Scientist: The target is a DUF1987 domain-containing protein from Bacteroidota: MNALIIEPSDFSPKVVLDPTKNVFELSGESRPENTSKFYVPILQWLEQYQSVLYWEKDKFGQGAQRTFEFKFDYFNSTSAKFIMDVLMQLDKMAQEGYNINAKWHYDKRDEDMKESGEEFSKLLKKLPIEFVEI

The starting antibody Fv, numbered sequentially along each chain, is: VH: QVQLVESGPGRVKPSQTLSLTCTVSGDSISSARYYLNWIRQPAGKELEWIGRIEYKGRTDYNPSLKSRVTISVDRSKNEFSLTLNSVTAADTAVYFCGRLYWNPSDSYWGQGTLVTVSS VL: AIQMTQSPSTLSASVGDRVTITCRASQDIYYMAAWYQQKPGKAPKLLIYDADKLQSGVPTRFSGSGSGTEFTLTISSLQPDDFASYYCQQENGIYTFGRGTKVEIK

Co-folded model of the target and the binder:
């Protein structure tokens, strides 16, 4: 399965979703002018990846741990809806028994970023989420 | 239960500044990442979004109003405000405030306040 | 900004009728559409969010559908309480409302 790599801009985060290197990261600032145009490819990639994991389940069991890193400096309201959708997709994969977890990074001075991660986590059923102070 | 109440003068003279305050009761505006919005509706006309203030104080404004609009927050009073400069009769409308959230079960609107621009 | 073209502007209907209102976005907005109901002198009330999800407390006769650029609000059997104005809204960036549809008693 091909990696999804999106370079950061002033308005949109860096995205690295690379199963071969076991690197899964979203980082930076998210306030794209067209939020769905930015995030829909990410959601579609995750749906495809879930299908790949389903097929590989017989060969690898749960497989290596897959850690999704969320390293946002800022995100706006429309991005928050899609970030929740990304987390919900990961939660769905975790509910199917795949070895997936998330790390939510926040600056120690950014209580609002920590609180955002905590609010998202209330809707998750199975996905482990670790809060990482930086 | 969460309630939003708009307050301010009911009448503003042309060329003056319209100032409104939205007071939120029953919950805080400072403990979560809420989107604090203003919309308006002239009599018999469509809804118009004015703008919002978000996380870390970033604002987004309707481009048609951007040069005249400021939205601000007083978290200590659990309030947010709208300032619209250089008003004309075209700014006569019912103004609504909203505390919106990415999960809409926690989104609320005020009941509106009429502002008339006249001499 | 993304424009929302709503139709019809006015609709006359009887209690029990199936009512359909459409909204077209000038750009692809995926599921980032909402529908509001507004009665005279009242705040807008959210009916549908994320194109097809029913807000808590809204009667199931209301439904939303669509994605991309075309969205539909349907009232399956119009009730007396449903005579109101309806607005679509896009949320894929800054907010934009449609011009509204007034549903009137026939």
């Amino acid at each position: 399965m091909n990696a999804l790599i999106i370079e950061p801009s002033d308005f949109s985060p860096k995205v690295v979703l690379d199963p071969t290197k076991n690197v899964f990261e979203l980082s930076g600032e998210s306030r794209p002018e067209n939020t769905s145009k930015f995030y829909v490819p990410i959601l579609q990639w995750l749906e495809q990846y879930q299908s790949v994991l389903y097929w590989e389940k017989d060969k690898f069991g749960q497989g290596a741990q897959r850690t999704f890193e969320f390293k946002f400096d800022y995100f706006n309201s429309t991005s928050a809806k899609f970030i929740m959708d990304v987390l919900m997709q990961l939660d769905k994969m975790a509910q199917e028994g795949y070895n997936i977890n998330a790390k939510w990074h926040y600056d120690k001075r950014d209580e609002d970023m920590k609180e955002s991660g905590e609010e998202f986590s209330k809707l998750l059923k199975k996905l482990p989420i670790e809060f990482v102070e930086i | 239960q969460v309630q939003l109440v708009e307050s301010g003068p009911g009448r503003v003279k042309p060329s003056q500044t319209l100032s409104l305050t939205c007071t939120v009761s029953g919950d805080s505006i400072s403990s979560a990442r809420y989107y604090l919005n203003w919309i308006r509706q002239p009599a018999g006309k469509e809804l118009e979004w004015i703008g919002r203030i978000e996380y870390k104080g970033r604002t987004d404004y309707n481009p048609s109003l951007k040069s005249r609009v400021t939205i601000s927050v007083d978290r200590s009073k659990n309030e947010f405000s709208l300032t619209l400069n250089s008003v004309t009769a075209a700014d006569t409308a019912v103004y609504f405030c909203g505390r919106l959230y990415w999960n809409p079960s926690d989104s609320y609107w005020g009941q509106g306040t009429l502002v008339t621009v006249s001499s | 900004a993304i424009q929302m073209t709503q139709s019809p502007s006015t609709l006359s209907a009887s209690v029990g009728d199936r009512v359909t209102i459409t909204c077209r976005a000038s750009q692809d907005i995926y599921y980032m559409a909402a529908w509001y109901q507004q009665k005279p002198g009242k705040a807008p009330k959210l009916l549908i969010y994320d194109a097809d999800k029913l807000q808590s407390g809204v009667p199931t006769r209301f439904s939303g559908s669509g994605s991309g650029t075309e969205f539909t609000l349907t009232i399956s059997s119009l009730q007396p309480d449903d005579f109101a104005s309806y607005y679509c809204q896009q949320e894929n960036g800054i907010y934009t409302f449609g011009r509204g549809t007034k549903v009137e008693i026939k």

Colleague: The structures and outcomes here are all computed predictions, untested by experiment.

Scientist: The first mutant takes heavy Arg33 to Phe and heavy Arg52 to Asn. Arg33 grazes target Asp112 and Ser116, and Arg52 grazes Ser77. What happens?

Colleague: Predicted binding is essentially unchanged, so the starting design remains the baseline. Phe33 lies against target Phe75, Ser116, Glu119 and Phe120, while Asn52 makes no lasting contact. Heavy Glu54 loses its hydrogen bonds to target Ser77, perhaps offsetting the added packing.

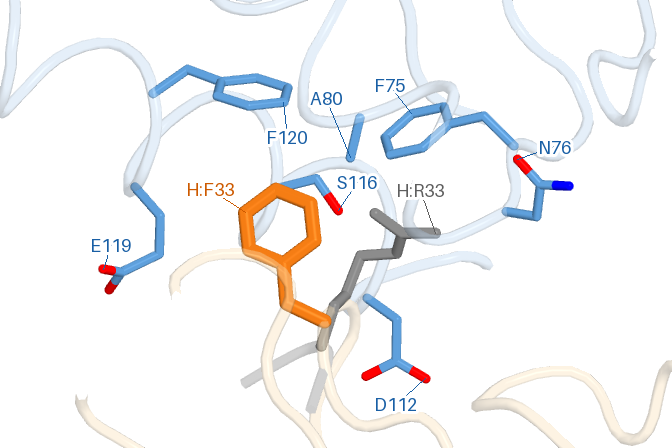
Heavy Arg33 to Phe near target Phe75, Ser116 and Phe120, with the old side chain gray, the new one orange and target residues blue. Only one of the repeated predictions is pictured each time, with dashes for its possible hydrogen bonds; some don't hold up in repeat predictions, and the text doesn't count them.

Scientist: What about heavy Tyr35 to Phe with light Tyr30 to Ile? Tyr35 rests on target Ser77, and Tyr30 on Ser36, Val40 and Phe82.

Colleague: That is predicted to weaken binding, and we keep the baseline. Both replacements touch the same residues as before, so the contacts don't explain the loss.

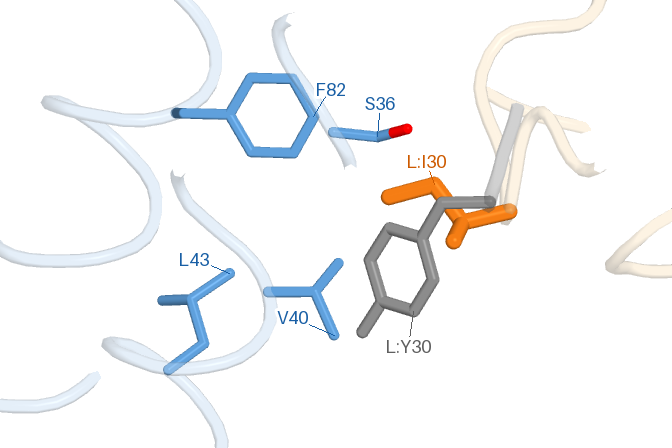
Light Tyr30 to Ile beside target Ser36, Val40 and Phe82.

Scientist: Next are light Met32 to Ile and light Asp50 to Phe. Met32 touches target Thr78 and Phe82, and Asp50 forms a salt bridge with Lys81.

Colleague: Predicted affinity falls, so neither is kept. Ile32 meets target Lys81 and Phe82. Phe50 leans on Lys81 but cannot pair with its charge, a plausible cost, though heavy Glu54 also loses target Ser77.

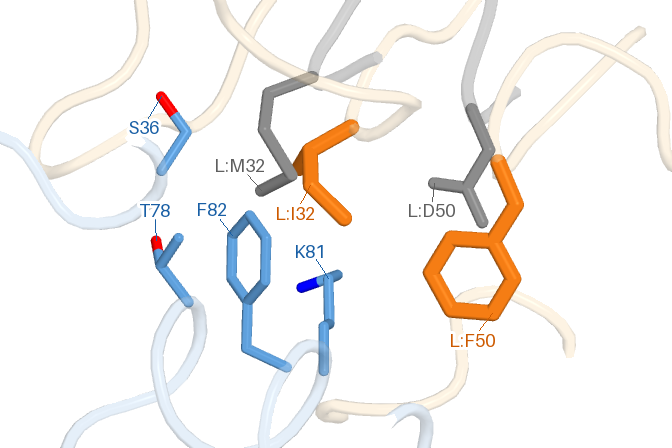
Light Met32 to Ile and Asp50 to Phe around target Thr78, Lys81 and Phe82.

Scientist: And light Ile29 to Thr with light Tyr31 to Phe? Ile29 skims target Ser36, while Tyr31 contacts Phe82 and hydrogen-bonds to Asp85.

Colleague: The pair is predicted to be damaging, and the baseline stands. Thr29 still skims target Ser36. Phe31 keeps Phe82 but has no hydroxyl for Asp85, which may contribute, as may a lost hydrogen bond from heavy Tyr55 to target Asp110.

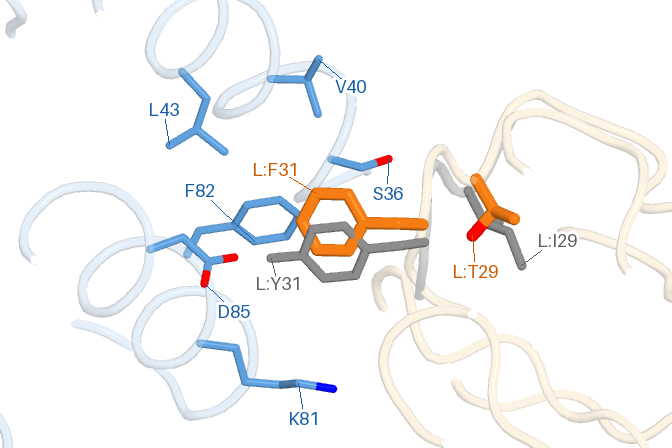
Light Tyr31 to Phe and Ile29 to Thr near target Ser36, Phe82 and Asp85.

Scientist: Suppose we take heavy Arg33, with its faint contacts, to Glu, and heavy Tyr55 to Asp. Tyr55 lies against target Tyr74 and Asp112 and hydrogen-bonds to Asp110.

Colleague: Predicted binding stays about level, so we carry neither forward. Asp55 loses steady contact, possibly repelled by the target's aspartates. Glu33 may compensate: it touches target Phe75 and Ala80 and hydrogen-bonds to Ser116 and, through its backbone, Ser77.

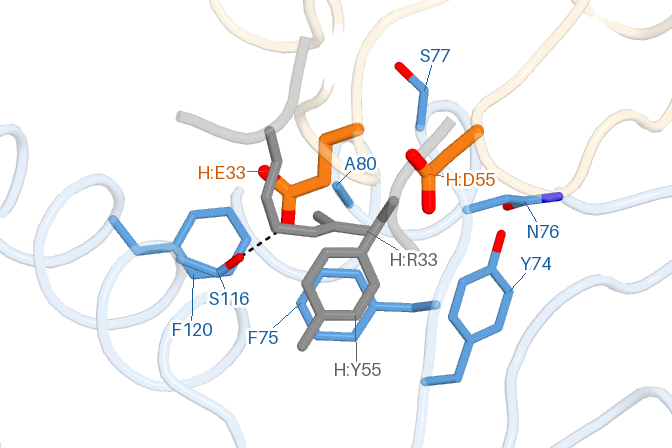
Heavy Arg33 to Glu and Tyr55 to Asp near target Tyr74, Phe75 and Ser116.

Scientist: How about heavy Ala32 to Glu with heavy Arg33 to Trp? Ala32 has no regular partner, and Arg33 only brushes target Asp112 and Ser116.

Colleague: They are predicted to be tolerated, with no gain to keep. Trp33 settles against target Phe75 and Ser116, but Glu32 brings a negative charge close to Asp110 and Asp112. Packing and repulsion may cancel.

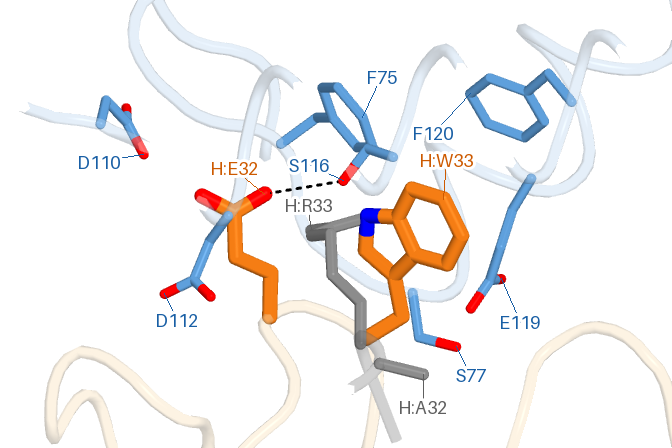
Heavy Arg33 to Trp and Ala32 to Glu near target Phe75, Asp110 and Asp112.

Scientist: Now heavy Trp102 to Lys and light Asn92 to His. Trp102 contacts target Ala80, Met84, Glu119, Phe120 and Leu123. Asn92 hydrogen-bonds to Asn34, Ser36 and the backbone of Thr35 and Ser36.

Colleague: Predicted affinity falls sharply, and both are discarded. The complex is too uncertain to read new contacts from. A charged lysine probably suits that largely hydrophobic patch poorly, and histidine may not reproduce the amide's hydrogen bonds, but their effects can't be separated.

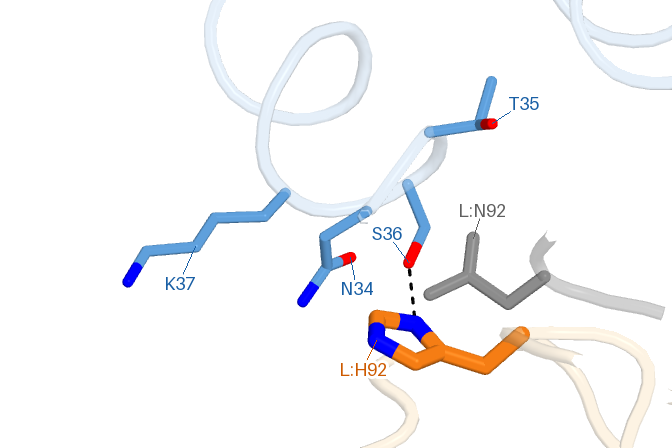
Light Asn92 to His beside target Asn34, Thr35 and Ser36.

Scientist: What of heavy Ala32 to Pro with heavy Asn103 to Arg? Ala32 is free of steady contact, and Asn103 just reaches target Leu123.

Colleague: These are predicted to strengthen binding, and this mutant becomes the baseline. Pro32 rests on target Glu115, and Arg103 forms a salt bridge with Glu119. A positive charge should suit this acidic helix, and proline may stiffen its loop, so either could contribute.

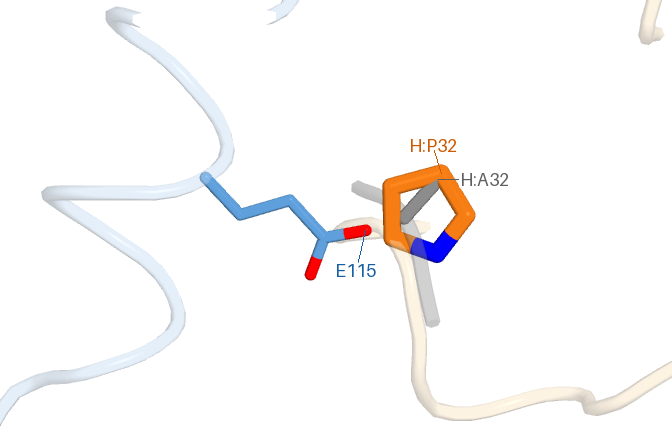
Heavy Ala32 to Pro beside target Glu115.

Scientist: From there, consider heavy Arg33 to Val and heavy Trp102 to Gln. Arg33 now touches target Phe75 and Asp112 and hydrogen-bonds to Ser116 and the Phe75 backbone. Trp102 still covers its hydrophobic patch.

Colleague: Predicted binding is greatly reduced, so the baseline holds. Val33 touches only target Glu119, Gln102 only Lys81, and heavy Arg103 loses its salt bridge. Since position 33 accepts other replacements, I suspect the missing tryptophan, though no mutant isolates it.

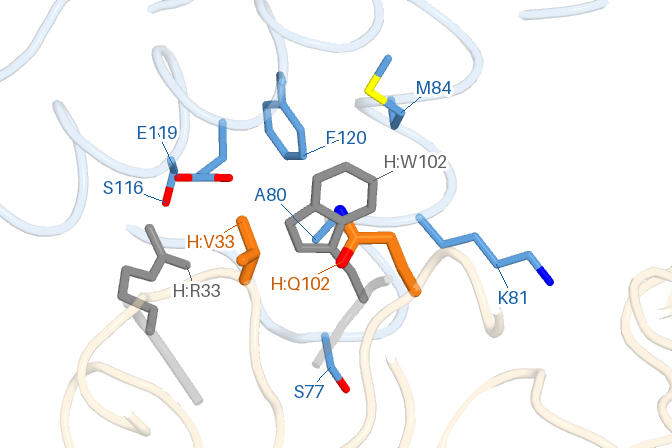
Heavy Trp102 to Gln and Arg33 to Val near target Lys81, Met84, Glu119 and Phe120.

Scientist: And that same heavy Arg33 to Leu, with light Tyr30 to Val? Tyr30 still sits on target Ser36, Val40 and Phe82.

Colleague: Predicted affinity hardly moves, and neither edit stays. Leu33 trades hydrogen bonds for packing against target Ser116, Glu119 and Phe120. Val30 loses Val40 but retains Ser36 and Phe82, so a ring seems dispensable there, at least in this combination.

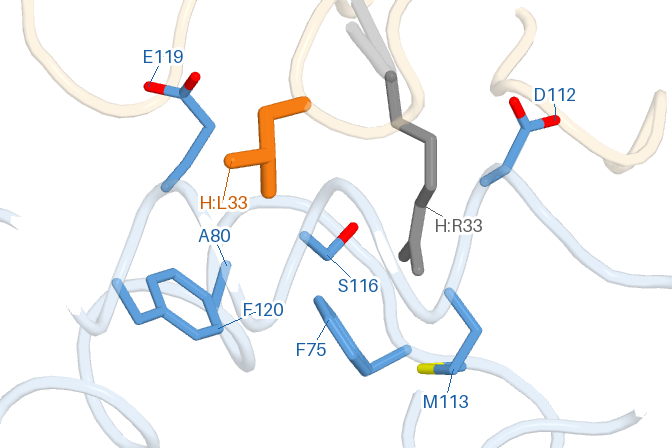
Heavy Arg33 to Leu near target Ser116, Glu119 and Phe120.

Scientist: Take heavy Arg58 to Tyr and heavy Pro104 to Thr. Arg58 forms a salt bridge with target Glu29 and touches Tyr74, but sits near the positive Arg31. Pro104 has no stable contact.

Colleague: Predicted binding is improved, making this the new baseline. Tyr58 hydrogen-bonds to target Glu29 and lies against Glu29, Arg31 and Tyr74. It plausibly keeps a polar link while removing repulsion. Thr104 only grazes target Lys81, but could matter by reshaping its loop.

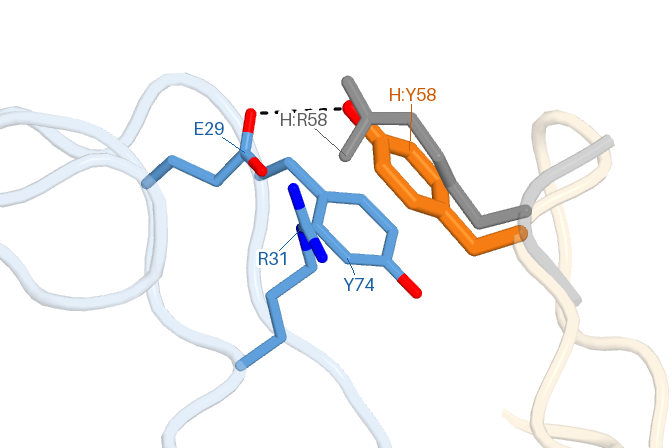
Heavy Arg58 to Tyr among target Glu29, Arg31 and Tyr74.

Scientist: What does heavy Tyr55 to His do alone? In this baseline, Tyr55 touches and hydrogen-bonds to target Asp112.

Colleague: It is predicted to be advantageous and joins the baseline. His55 makes the same contacts, so they don't explain the gain. The smaller ring may simply fit better beside the carboxylate.

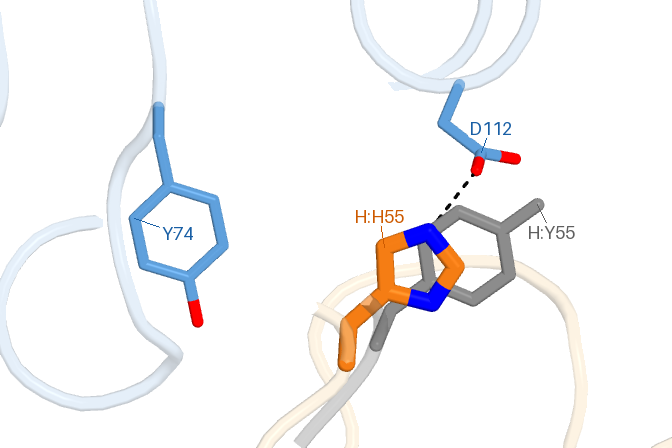
Heavy Tyr55 to His near target Tyr74 and Asp112.

Scientist: Then heavy His55 to Asn with heavy Ser107 to Glu? His55 has those contacts with target Asp112, and Ser107 has no steady partner.

Colleague: Predicted binding is reduced, so we retain His55 and Ser107. Asn55 keeps the hydrogen bond but loses the packing, and heavy Tyr35 loses hydrogen bonds to target Asn76 and the Thr78 backbone. Those losses may matter, though Glu107 could contribute without any steady contact.

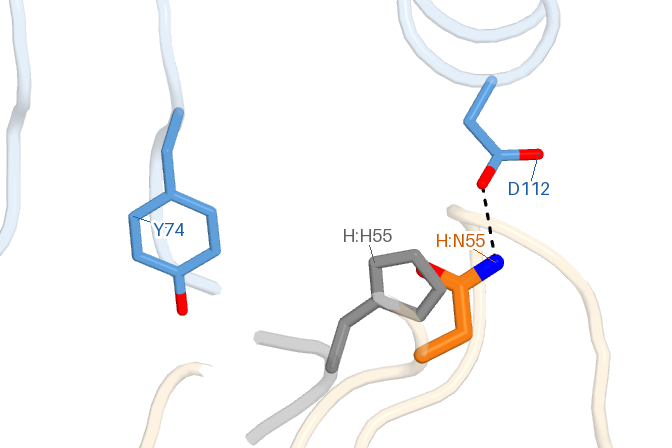
Heavy His55 to Asn near target Tyr74 and Asp112.

Scientist: And light Ile94 to Leu? Ile94 makes no consistent contact with the target.

Colleague: Predicted binding is about the same, and the baseline stays. Leu94 finds no partner either, as might be expected of a conservative swap away from the target.

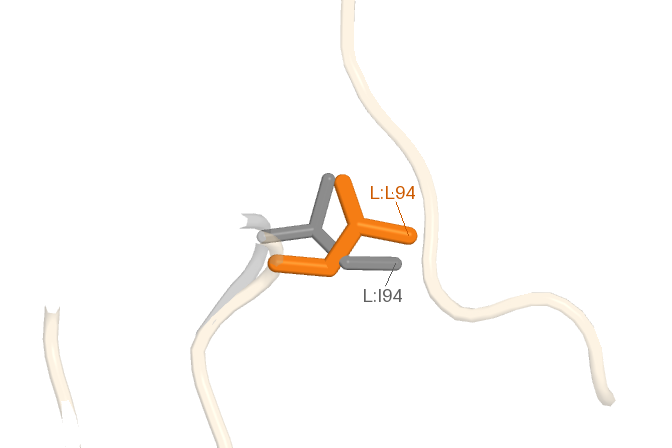
Light Ile94 to Leu, with no target residue close enough to draw.

Scientist: Which design is best overall?

Colleague: The one combining heavy Ala32 to Pro, Tyr55 to His, Arg58 to Tyr, Asn103 to Arg and Pro104 to Thr, with the light chain unaltered. Its predicted binding is far better than at the start, and its modelled interface is confident.

Its sequence is: VH: QVQLVESGPGRVKPSQTLSLTCTVSGDSISSPRYYLNWIRQPAGKELEWIGRIEHKGYTDYNPSLKSRVTISVDRSKNEFSLTLNSVTAADTAVYFCGRLYWRTSDSYWGQGTLVTVSS VL: AIQMTQSPSTLSASVGDRVTITCRASQDIYYMAAWYQQKPGKAPKLLIYDADKLQSGVPTRFSGSGSGTEFTLTISSLQPDDFASYYCQQENGIYTFGRGTKVEIK

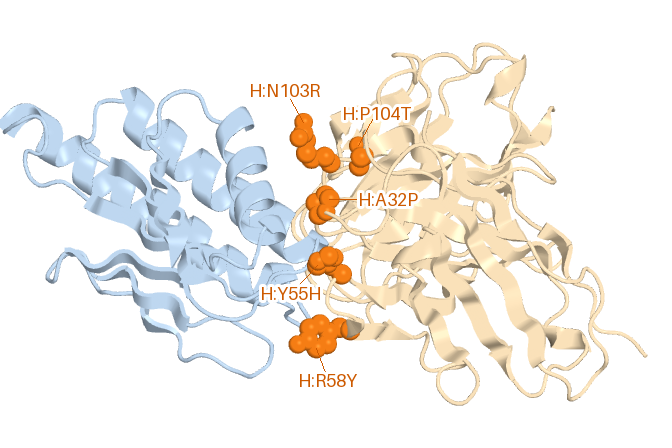
The final complex, with the target pale blue, the binder pale orange and side chains that differ from the start as orange spheres.

Scientist: So what does this target want from a binder?

Colleague: On the heavy chain, the predictions favor a large aromatic, Trp102, over target Ala80, Met84 and Phe120, and a positive Arg103 beside target Glu119. They favor a small polar ring, His55, at target Asp112, and a neutral Tyr58 spanning target Glu29, Arg31 and Tyr74. Heavy Tyr35 and Glu54 supply hydrogen bonds along target Tyr74 to Thr78, while heavy position 33 accepts varied chemistry.

On the light chain, they favor acidic Asp50 and Glu91 around target Lys81, hydrophobic side chains at 30 and 32 against target Phe82, and the Asn92 amide along target Asn34 to Ser36.

Most of this rests on paired edits, but the predictions argue against putting lysine or glutamine in place of heavy Trp102, removing partners for target Lys81, or stripping hydroxyls from heavy Tyr35 and light Tyr31. Adding acids near target Asp110 and Asp112 brings no predicted gain.